Researcher: A glutamate stands out at this site, a charged residue on a helix right beside a patch of hydrophobic side chains. It belongs to the target, an ABM domain-containing protein. The binder is a nanobody, numbered sequentially rather than by an antibody scheme.

The target sequence is: MEKTSVIRMWITNKKTREITAAMNESMVAFLSVAAENGCIGSTFAEDEERIIVYTMWSDEMTLENFRSSKEYQSHEGNIIQSFVAAGFEIPDDILFNSTATILFSN

The starting nanobody is: EVQLLESGGGEVQPGGSLRLSCAASGFTISSYWMHWYRQAPGKQREWVSTILRGGVTVYAESVKGRFTISRDNAKNTLYLQMSSLRAEDTAVYYCARLNYDKSKVDVWGQGTLVTVKP

Folding the sequences together gives this model.
Amino acid sequence: MEKTSVIRMWITNKKTREITAAMNESMVAFLSVAAENGCIGSTFAEDEERIIVYTMWSDEMTLENFRSSKEYQSHEGNIIQSFVAAGFEIPDDILFNSTATILFSN
Amino acid sequence: EVQLLESGGGEVQPGGSLRLSCAASGFTISSYWMHWYRQAPGKQREWVSTILRGGVTVYAESVKGRFTISRDNAKNTLYLQMSSLRAEDTAVYYCARLNYDKSKVDVWGQGTLVTVKP
Repeated sequence: MEKTSVIRMWITNKKTREITAAMNESMVAFLSVAAENGCIGSTFAEDEERIIVYTMWSDEMTLENFRSSKEYQSHEGNIIQSFVAAGFEIPDDILFNSTATILFSN
Repeated sequence: EVQLLESGGGEVQPGGSLRLSCAASGFTISSYWMHWYRQAPGKQREWVSTILRGGVTVYAESVKGRFTISRDNAKNTLYLQMSSLRAEDTAVYYCARLNYDKSKVDVWGQGTLVTVKP
């Protein structure tokens, strides 16, 4: 098994919407579960135009095992439902949803 | 070869119902986010509904409460149950597969026409 550290990015176009309590709660719950499943760092952030989430993993297999789990899919569903309830059009408002190899981190 | 084939469109009176089907081949639909889109004459294609890998469903506000997305994993088929149809629902309906790792729809069906007549 090769150890390749990765970052998983999810970036959404905020347009004129605001982060709701339901969005915050579902995201924080997801990130807490990610930490229990091998996530070694995460960020949930926004600017005027975007909502930015990333998670860091010590290897891609750990991330992929979590992403295929029922627990991941349940939390993913809660997040998506909270975003749509806030007016997001999830397929079209997703700017990035991808994994990248970490070349350097502290 | 990856393909999506819609069927079940037709003419219906206002207030009526139709069920659209989308037969998938070359991949397992439960492994992807699956979508329905529609395009009315002279308008841009618009998102209608999504079913996630885990079975969670979400809807555009304009169809919420009237349309139900579902799937039959044994038949590898996506469905859209439409009820309380309105003239505004007249469109070509497309099923679509999202490439989850690239955040883009990468497979579109040919579409099936739904016409709601006065």

How do they meet?

Modeller: That glutamate is E76, and binder W33, L52, R53 and Y100 all contact it. Target I80, V84, I90, P91 and I94 form the hydrophobic patch, covered by CDR and framework residues, while target R8 and R67 pair with binder D101. All the structures and outcomes here are computed predictions, with no experimental test behind them. Each mutant is compared with its parent, the best design up to that point.

Researcher: What does L52->I/S103->Q do?

Modeller: This mutant is expected to be a weaker binder, so the parent stays. In CDR2, L52 lies against target E76 and I80, whereas isoleucine reaches only E76. In CDR3, Q103 still touches target I94 and N97 but lacks serine's hydrogen bond to the N97 backbone. Either loss could be responsible.

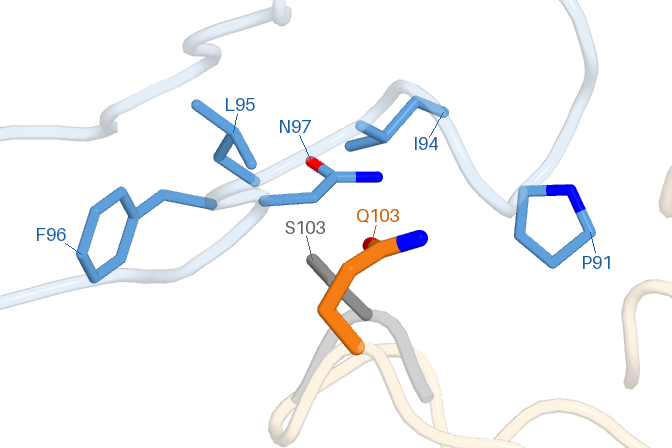
S103->Q near target P91, I94 and N97, with the old side chain gray, the new one orange and target residues blue. In every panel, a dashed line is a polar contact in that particular model; the description keeps to bonds found in a majority of the models.

Researcher: How about W33->E/G54->Y?

Modeller: It is far inferior by the score. In the parent, W33 of CDR1 spans target E76, I80, I90 and I94, while G54 of CDR2 just grazes target Q73. The mutant cannot be placed reliably, so its contacts are unknown. A carboxylate among isoleucines and next to E76 is plausibly unfavorable, but the tyrosine may contribute too.

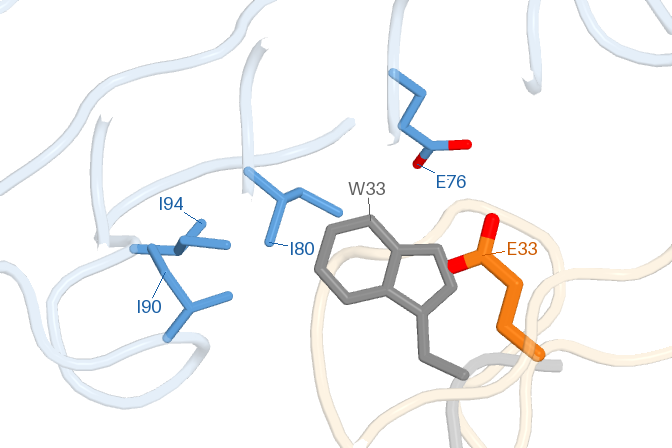
W33->E with target E76, I80, I90 and I94.

Researcher: What happens with R53->E/D101->Q?

Modeller: A weaker binder is expected. R53 in CDR2 forms a salt bridge with target E76, rests on Q73 and hydrogen-bonds to the R67 backbone, despite that arginine's nearby positive charge. Glutamate instead brings a negative charge close to E76. In CDR3, Q101 gives up the salt bridges to target R8 and R67 and only brushes N97 and S98. Repulsion is a reasonable suspect, though the two mutations are not separated.

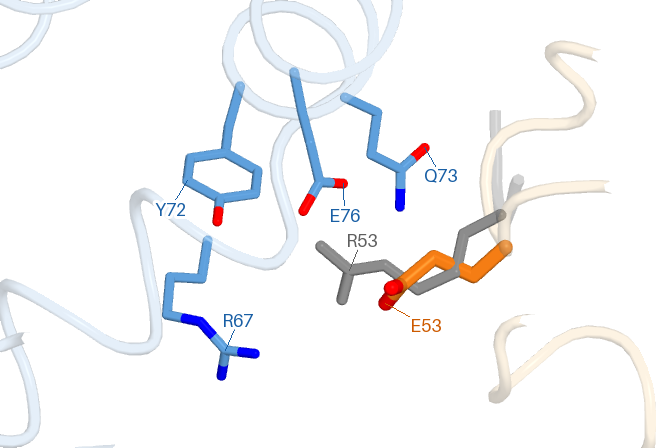
R53->E with target R67, Y72, Q73 and E76.

Researcher: And V56->T?

Modeller: That mutant is superior by the score and becomes the parent. Both side chains at this CDR2 position sit against target G77 and Q81, so the contacts do not explain the gain. Threonine has nearly valine's shape, with a hydroxyl replacing a methyl, which may suit the polar glutamine beside it.

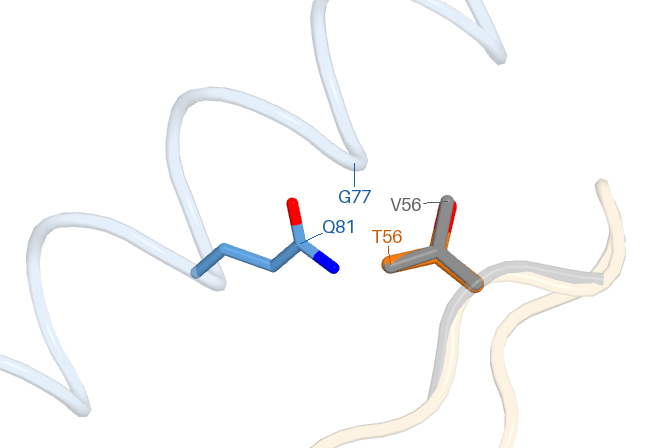
V56->T beside target G77 and Q81.

Researcher: What does W33->T do?

Modeller: It is expected to be a weaker binder. Threonine makes no lasting contact where the indole covers target E76, I80, I90 and I94. Packing also disappears between binder Y37, W47 and L98 and target D92, V84 and P91, respectively, and binder D101 ends up near the like-charged target E64. This single mutation suggests that the large ring both fills the patch and helps seat the rest of the nanobody.

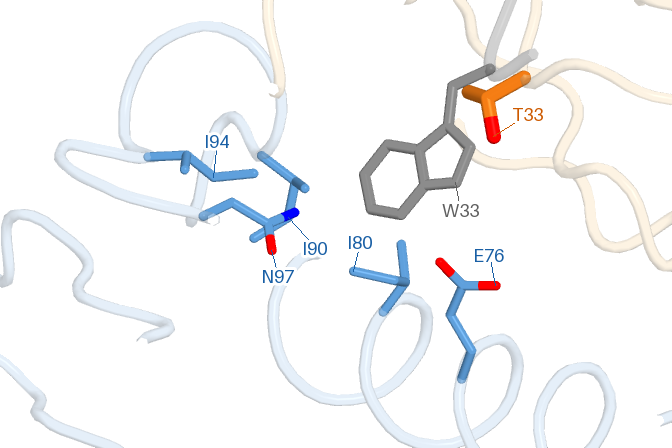
W33->T with target E76, I80, I90 and I94.

Researcher: How does Y100->H/D101->N compare?

Modeller: It is about level by the score, and the parent is kept. Y100 in CDR3 leans on target R67 and hydrogen-bonds to Y72 and E76, while histidine only skims R8, R67 and N97. Asparagine trades the salt bridge to target R8 for a faint contact with S98. Those polar bonds may be worth little overall, perhaps because water competes for the same groups.

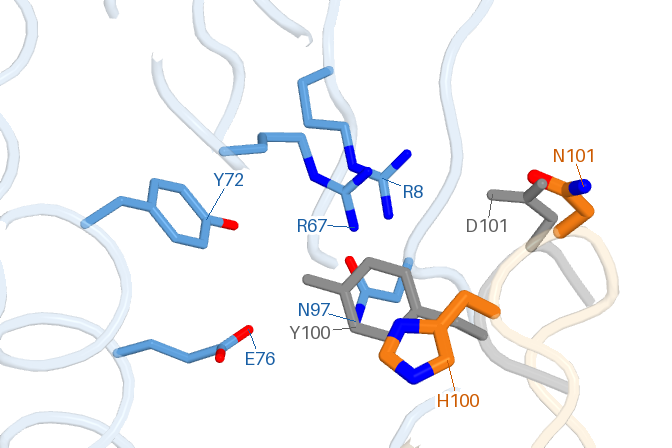
Y100->H/D101->N with target R8, R67, Y72, E76 and N97.

Researcher: What about K102->H?

Modeller: This one is expected to be a stronger binder, and it is carried forward. K102 in CDR3 has no stable partner, whereas H102 hydrogen-bonds through its backbone to target N97. Binder Y100 also rearranges: it loses its bonds to target Y72 and E76 and its packing on R67, now packs against and hydrogen-bonds to E64, and bonds to R67 through its own backbone. The benefit may therefore come from how the loop sits more than from the imidazole itself.

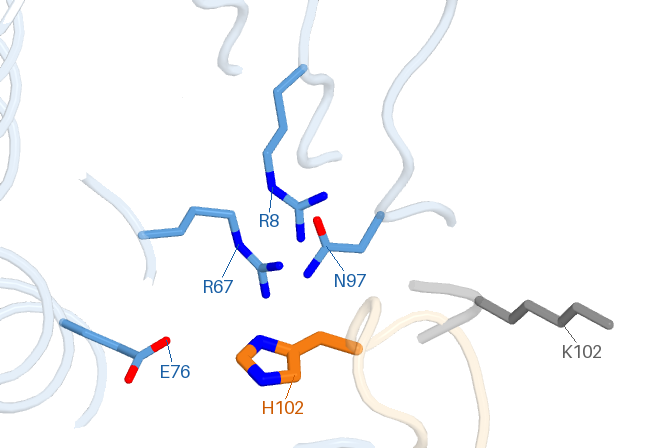
K102->H with target R8, R67, E76 and N97, the old binder laid onto the new pose.

Researcher: What is the effect of L52->F?

Modeller: The mutant is far inferior by the score. Leucine fits against target E76 and I80, but with phenylalanine no dependable arrangement of the complex emerges. Since isoleucine here misses I80, I infer that this position needs leucine's particular shape as well as its hydrophobicity.

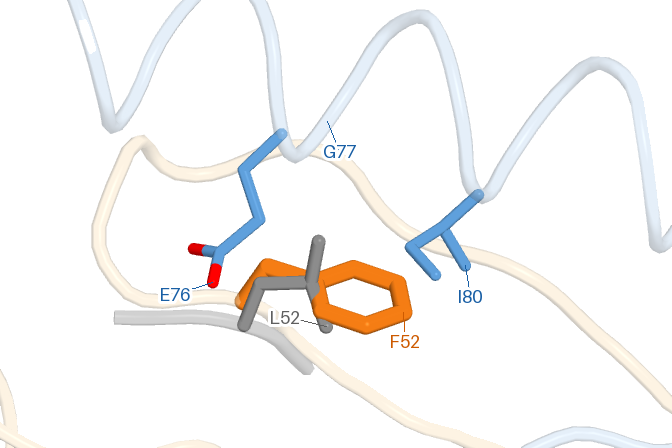
L52->F with target E76, G77 and I80.

Researcher: And T50->V?

Modeller: It is expected to be a much weaker binder. T50 in CDR2 hydrogen-bonds to the backbone of target I90. Valine has no hydroxyl and holds no consistent contact. Binder H35 and Y37 both come away from target P91, and Y37 loses its bond to target D92, although binder H102 gains one to target E76. The hydroxyl seems to help align the nanobody against this target loop.

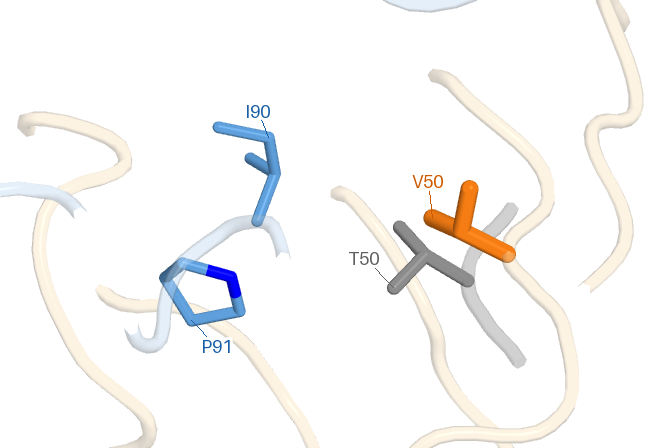
T50->V beside target I90 and P91.

Researcher: How does V58->N fare?

Modeller: By the score, it is far inferior. V58 in CDR2 nestles against I80, Q81 and V84 on the target helix, and asparagine keeps only V84. Binder Y37 loses its hold on target P91 and D92, while binder Y100 regains packing on target R67. A polar amide is probably a poor match for this largely hydrophobic helix face.

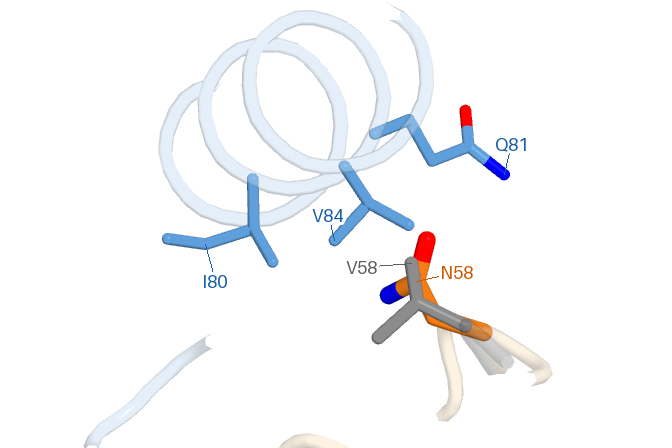
V58->N with target I80, Q81 and V84.

Researcher: What comes of G54->L?

Modeller: Predicted binding is about the same, so glycine stays. Where glycine hardly reaches target Q73, leucine lies across K70, Q73 and S74, but binder L52 loses contact with target E76. The changes may cancel, or covering such polar residues with leucine may simply earn little.

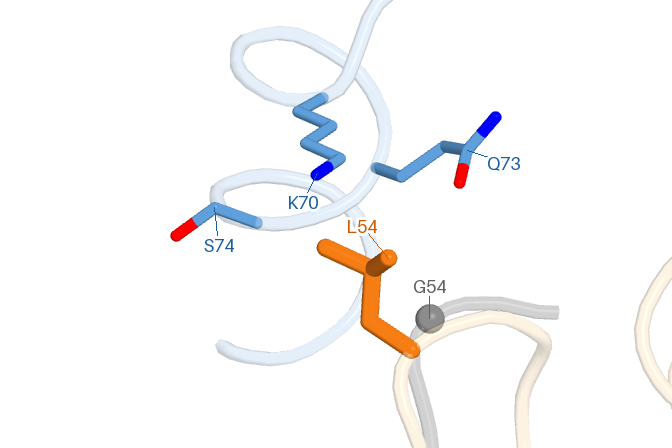
G54->L with target K70, Q73 and S74.

Researcher: What does T50->N/D101->M do?

Modeller: A much weaker binder is expected. In the parent, T50 bonds to the backbone of target I90, and D101 holds target R8 through a salt bridge and a backbone hydrogen bond. The mutant's placement is too uncertain to show what replaces them. The valine result makes position 50 a suspect, but methionine also removes the charge facing R8, and neither mutation can be blamed alone.

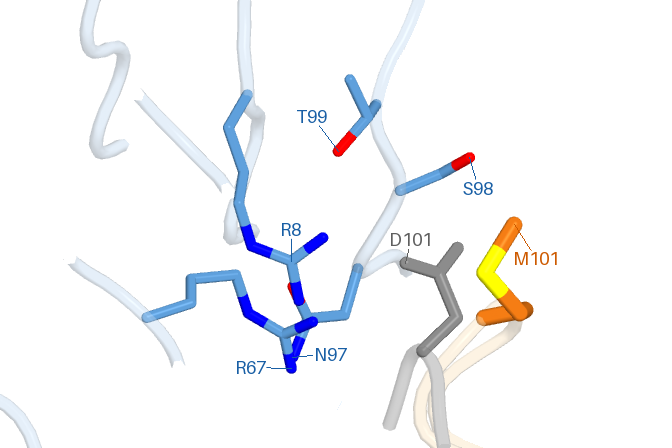
D101->M with target R8, R67, N97 and S98, the mutant laid onto the parent's pose.

Researcher: What about H35->Y?

Modeller: That mutant is inferior by the score. H35 in CDR1 touches target P91. Tyrosine keeps that contact, adds packing on target I90 and hydrogen-bonds to its backbone. However, binder W33 loses target I90, and binder Y37 no longer packs against target P91 and D92. The larger ring appears to make its contacts at its neighbors' expense.

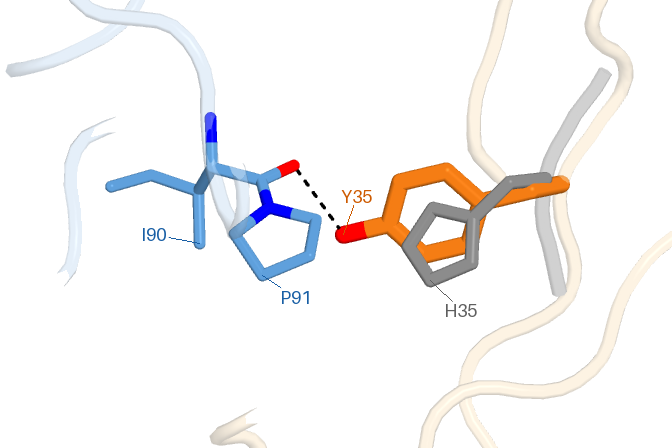
H35->Y beside target I90 and P91.

Researcher: And H35->G/Y100->D?

Modeller: It is expected to be a stronger binder and becomes the parent. Glycine gives up the contact with target P91, and aspartate only grazes target R67, without tyrosine's bonds to E64 and R67. The gains lie elsewhere. Binder Y37 leaves target D92 to bond to the I90 backbone, a bond that binder W47 loses. Binder T50 now packs against target I90, and binder D101 against target N97. Removing bulk may let these neighbors settle more favorably, though the credit cannot be divided between the mutations.

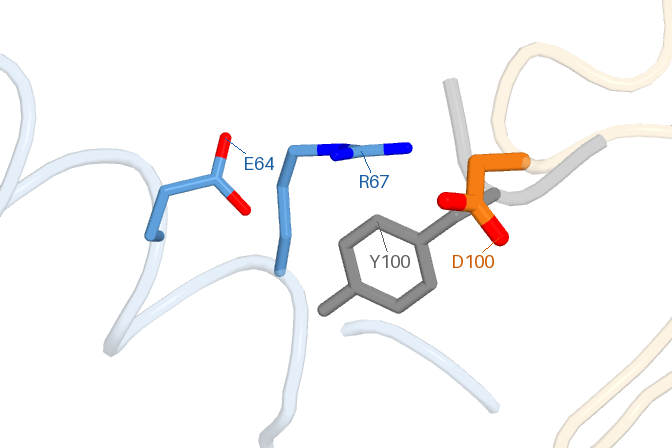
Y100->D near target E64 and R67.

Researcher: How does R53->K compare?

Modeller: It is roughly equal by the score, and arginine is retained. Lysine merely brushes target Q73, losing the salt bridge to E76 and the bond to the R67 backbone. Meanwhile, binder L98 and V105 come to rest on target P91. That packing may compensate, or the salt bridge itself may add little.

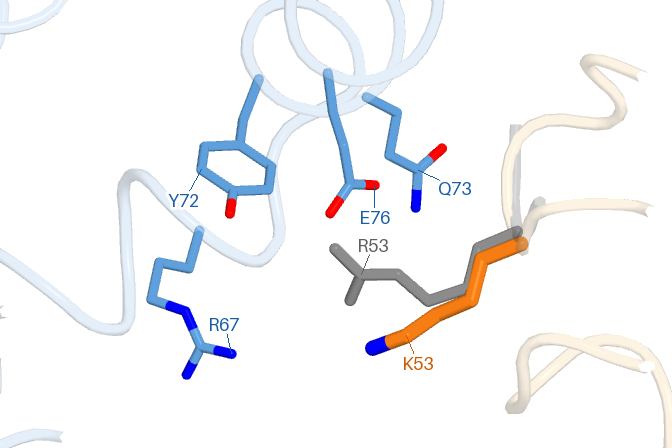
R53->K with target R67, Y72, Q73 and E76.

Researcher: What happens with G54->S?

Modeller: The mutant is expected to bind about as well as the parent, which stays. Serine turns a glancing contact with target Q73 into fuller packing. As with leucine, extra contact on this polar stretch of helix seems to bring no net benefit.

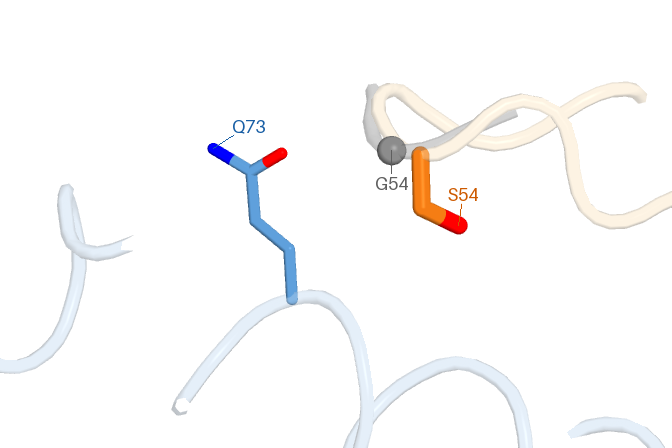
G54->S beside target Q73.

Researcher: How about V58->M?

Modeller: It is far inferior by the score. Methionine keeps target I80 and V84 but exchanges Q81 for I90. Binder T57 gains a backbone bond to target Q81, while binder W47 loses target E89 and binder D101 loses its salt bridge with target R8. Hydrophobicity alone is apparently not enough, and the longer chain may shift the nanobody out of position.

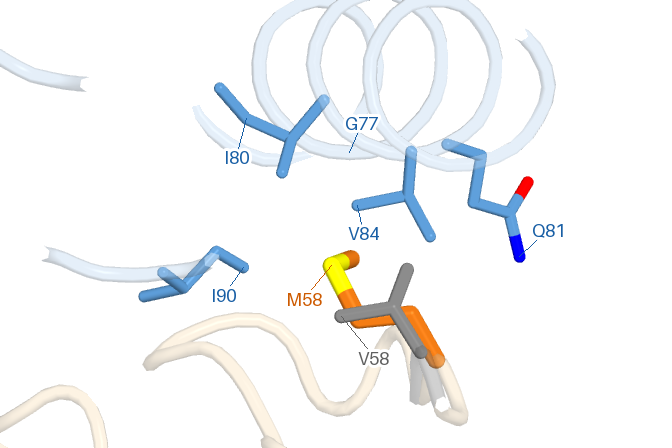
V58->M with target I80, Q81, V84 and I90.

Researcher: What is the effect of W33->I/D101->S?

Modeller: This is expected to be a much weaker binder. Tryptophan covers target E76, I80 and I90, whereas isoleucine scarcely reaches E76. Serine stays against target N97 but loses the backbone bond to it and the salt bridge to R8. Binder Y37 and T50 also let go of target I90, although binder D100 gains a backbone bond to target R8 and binder S103 gains packing on target I94. Given W33->T, losing the indole probably matters, but serine may add to the cost.

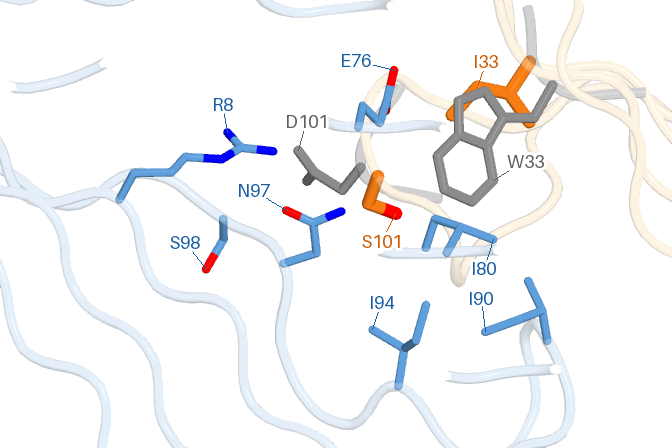
W33->I/D101->S with target R8, E76, I80, I90 and N97.

Researcher: Which design is best overall?

Modeller: The one carrying H35->G/V56->T/Y100->D/K102->H. It is far superior to the starting nanobody by the score, and its interface is predicted with confidence.

Its sequence is: EVQLLESGGGEVQPGGSLRLSCAASGFTISSYWMGWYRQAPGKQREWVSTILRGGTTVYAESVKGRFTISRDNAKNTLYLQMSSLRAEDTAVYYCARLNDDHSKVDVWGQGTLVTVKP

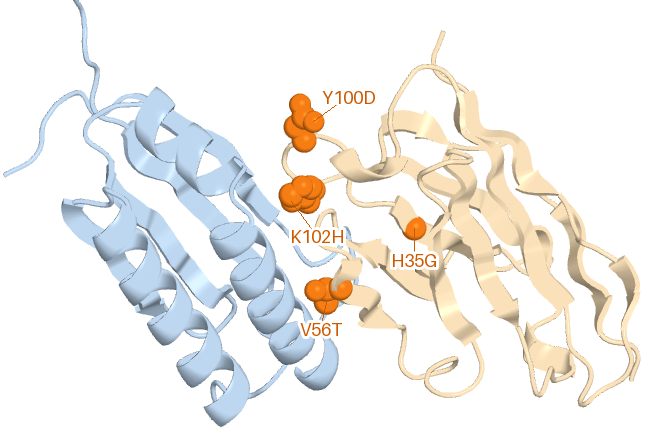
The whole final complex, with the target pale blue, the binder pale orange and the side chains that differ from the start as orange spheres.

Researcher: So what does this target want from a binder?

Modeller: The predictions favor a closely fitted hydrophobic center: a large indole at binder position 33 over target E76, I80 and I90, leucine at 52 against E76 and I80, and a compact valine at 58 on I80, Q81 and V84. They favor threonine at 50, which meets the target's E89 to P91 loop alongside binder Y37 and W47. Around that center, they prefer threonine at 56, histidine at 102, and glycine at 35 together with aspartate at 100.

Binder R53 and D101 complement target E76 and R8, although some mutants lose one of those salt bridges with little net change, and position 54 accepts glycine, serine or leucine. The predictions argue against shrinking W33, placing a bulkier ring at 35 or 52, removing the hydroxyl at 50, and making 58 polar or longer. Less certainly, they also disfavor an acidic side chain at 33 or 53, next to target E76.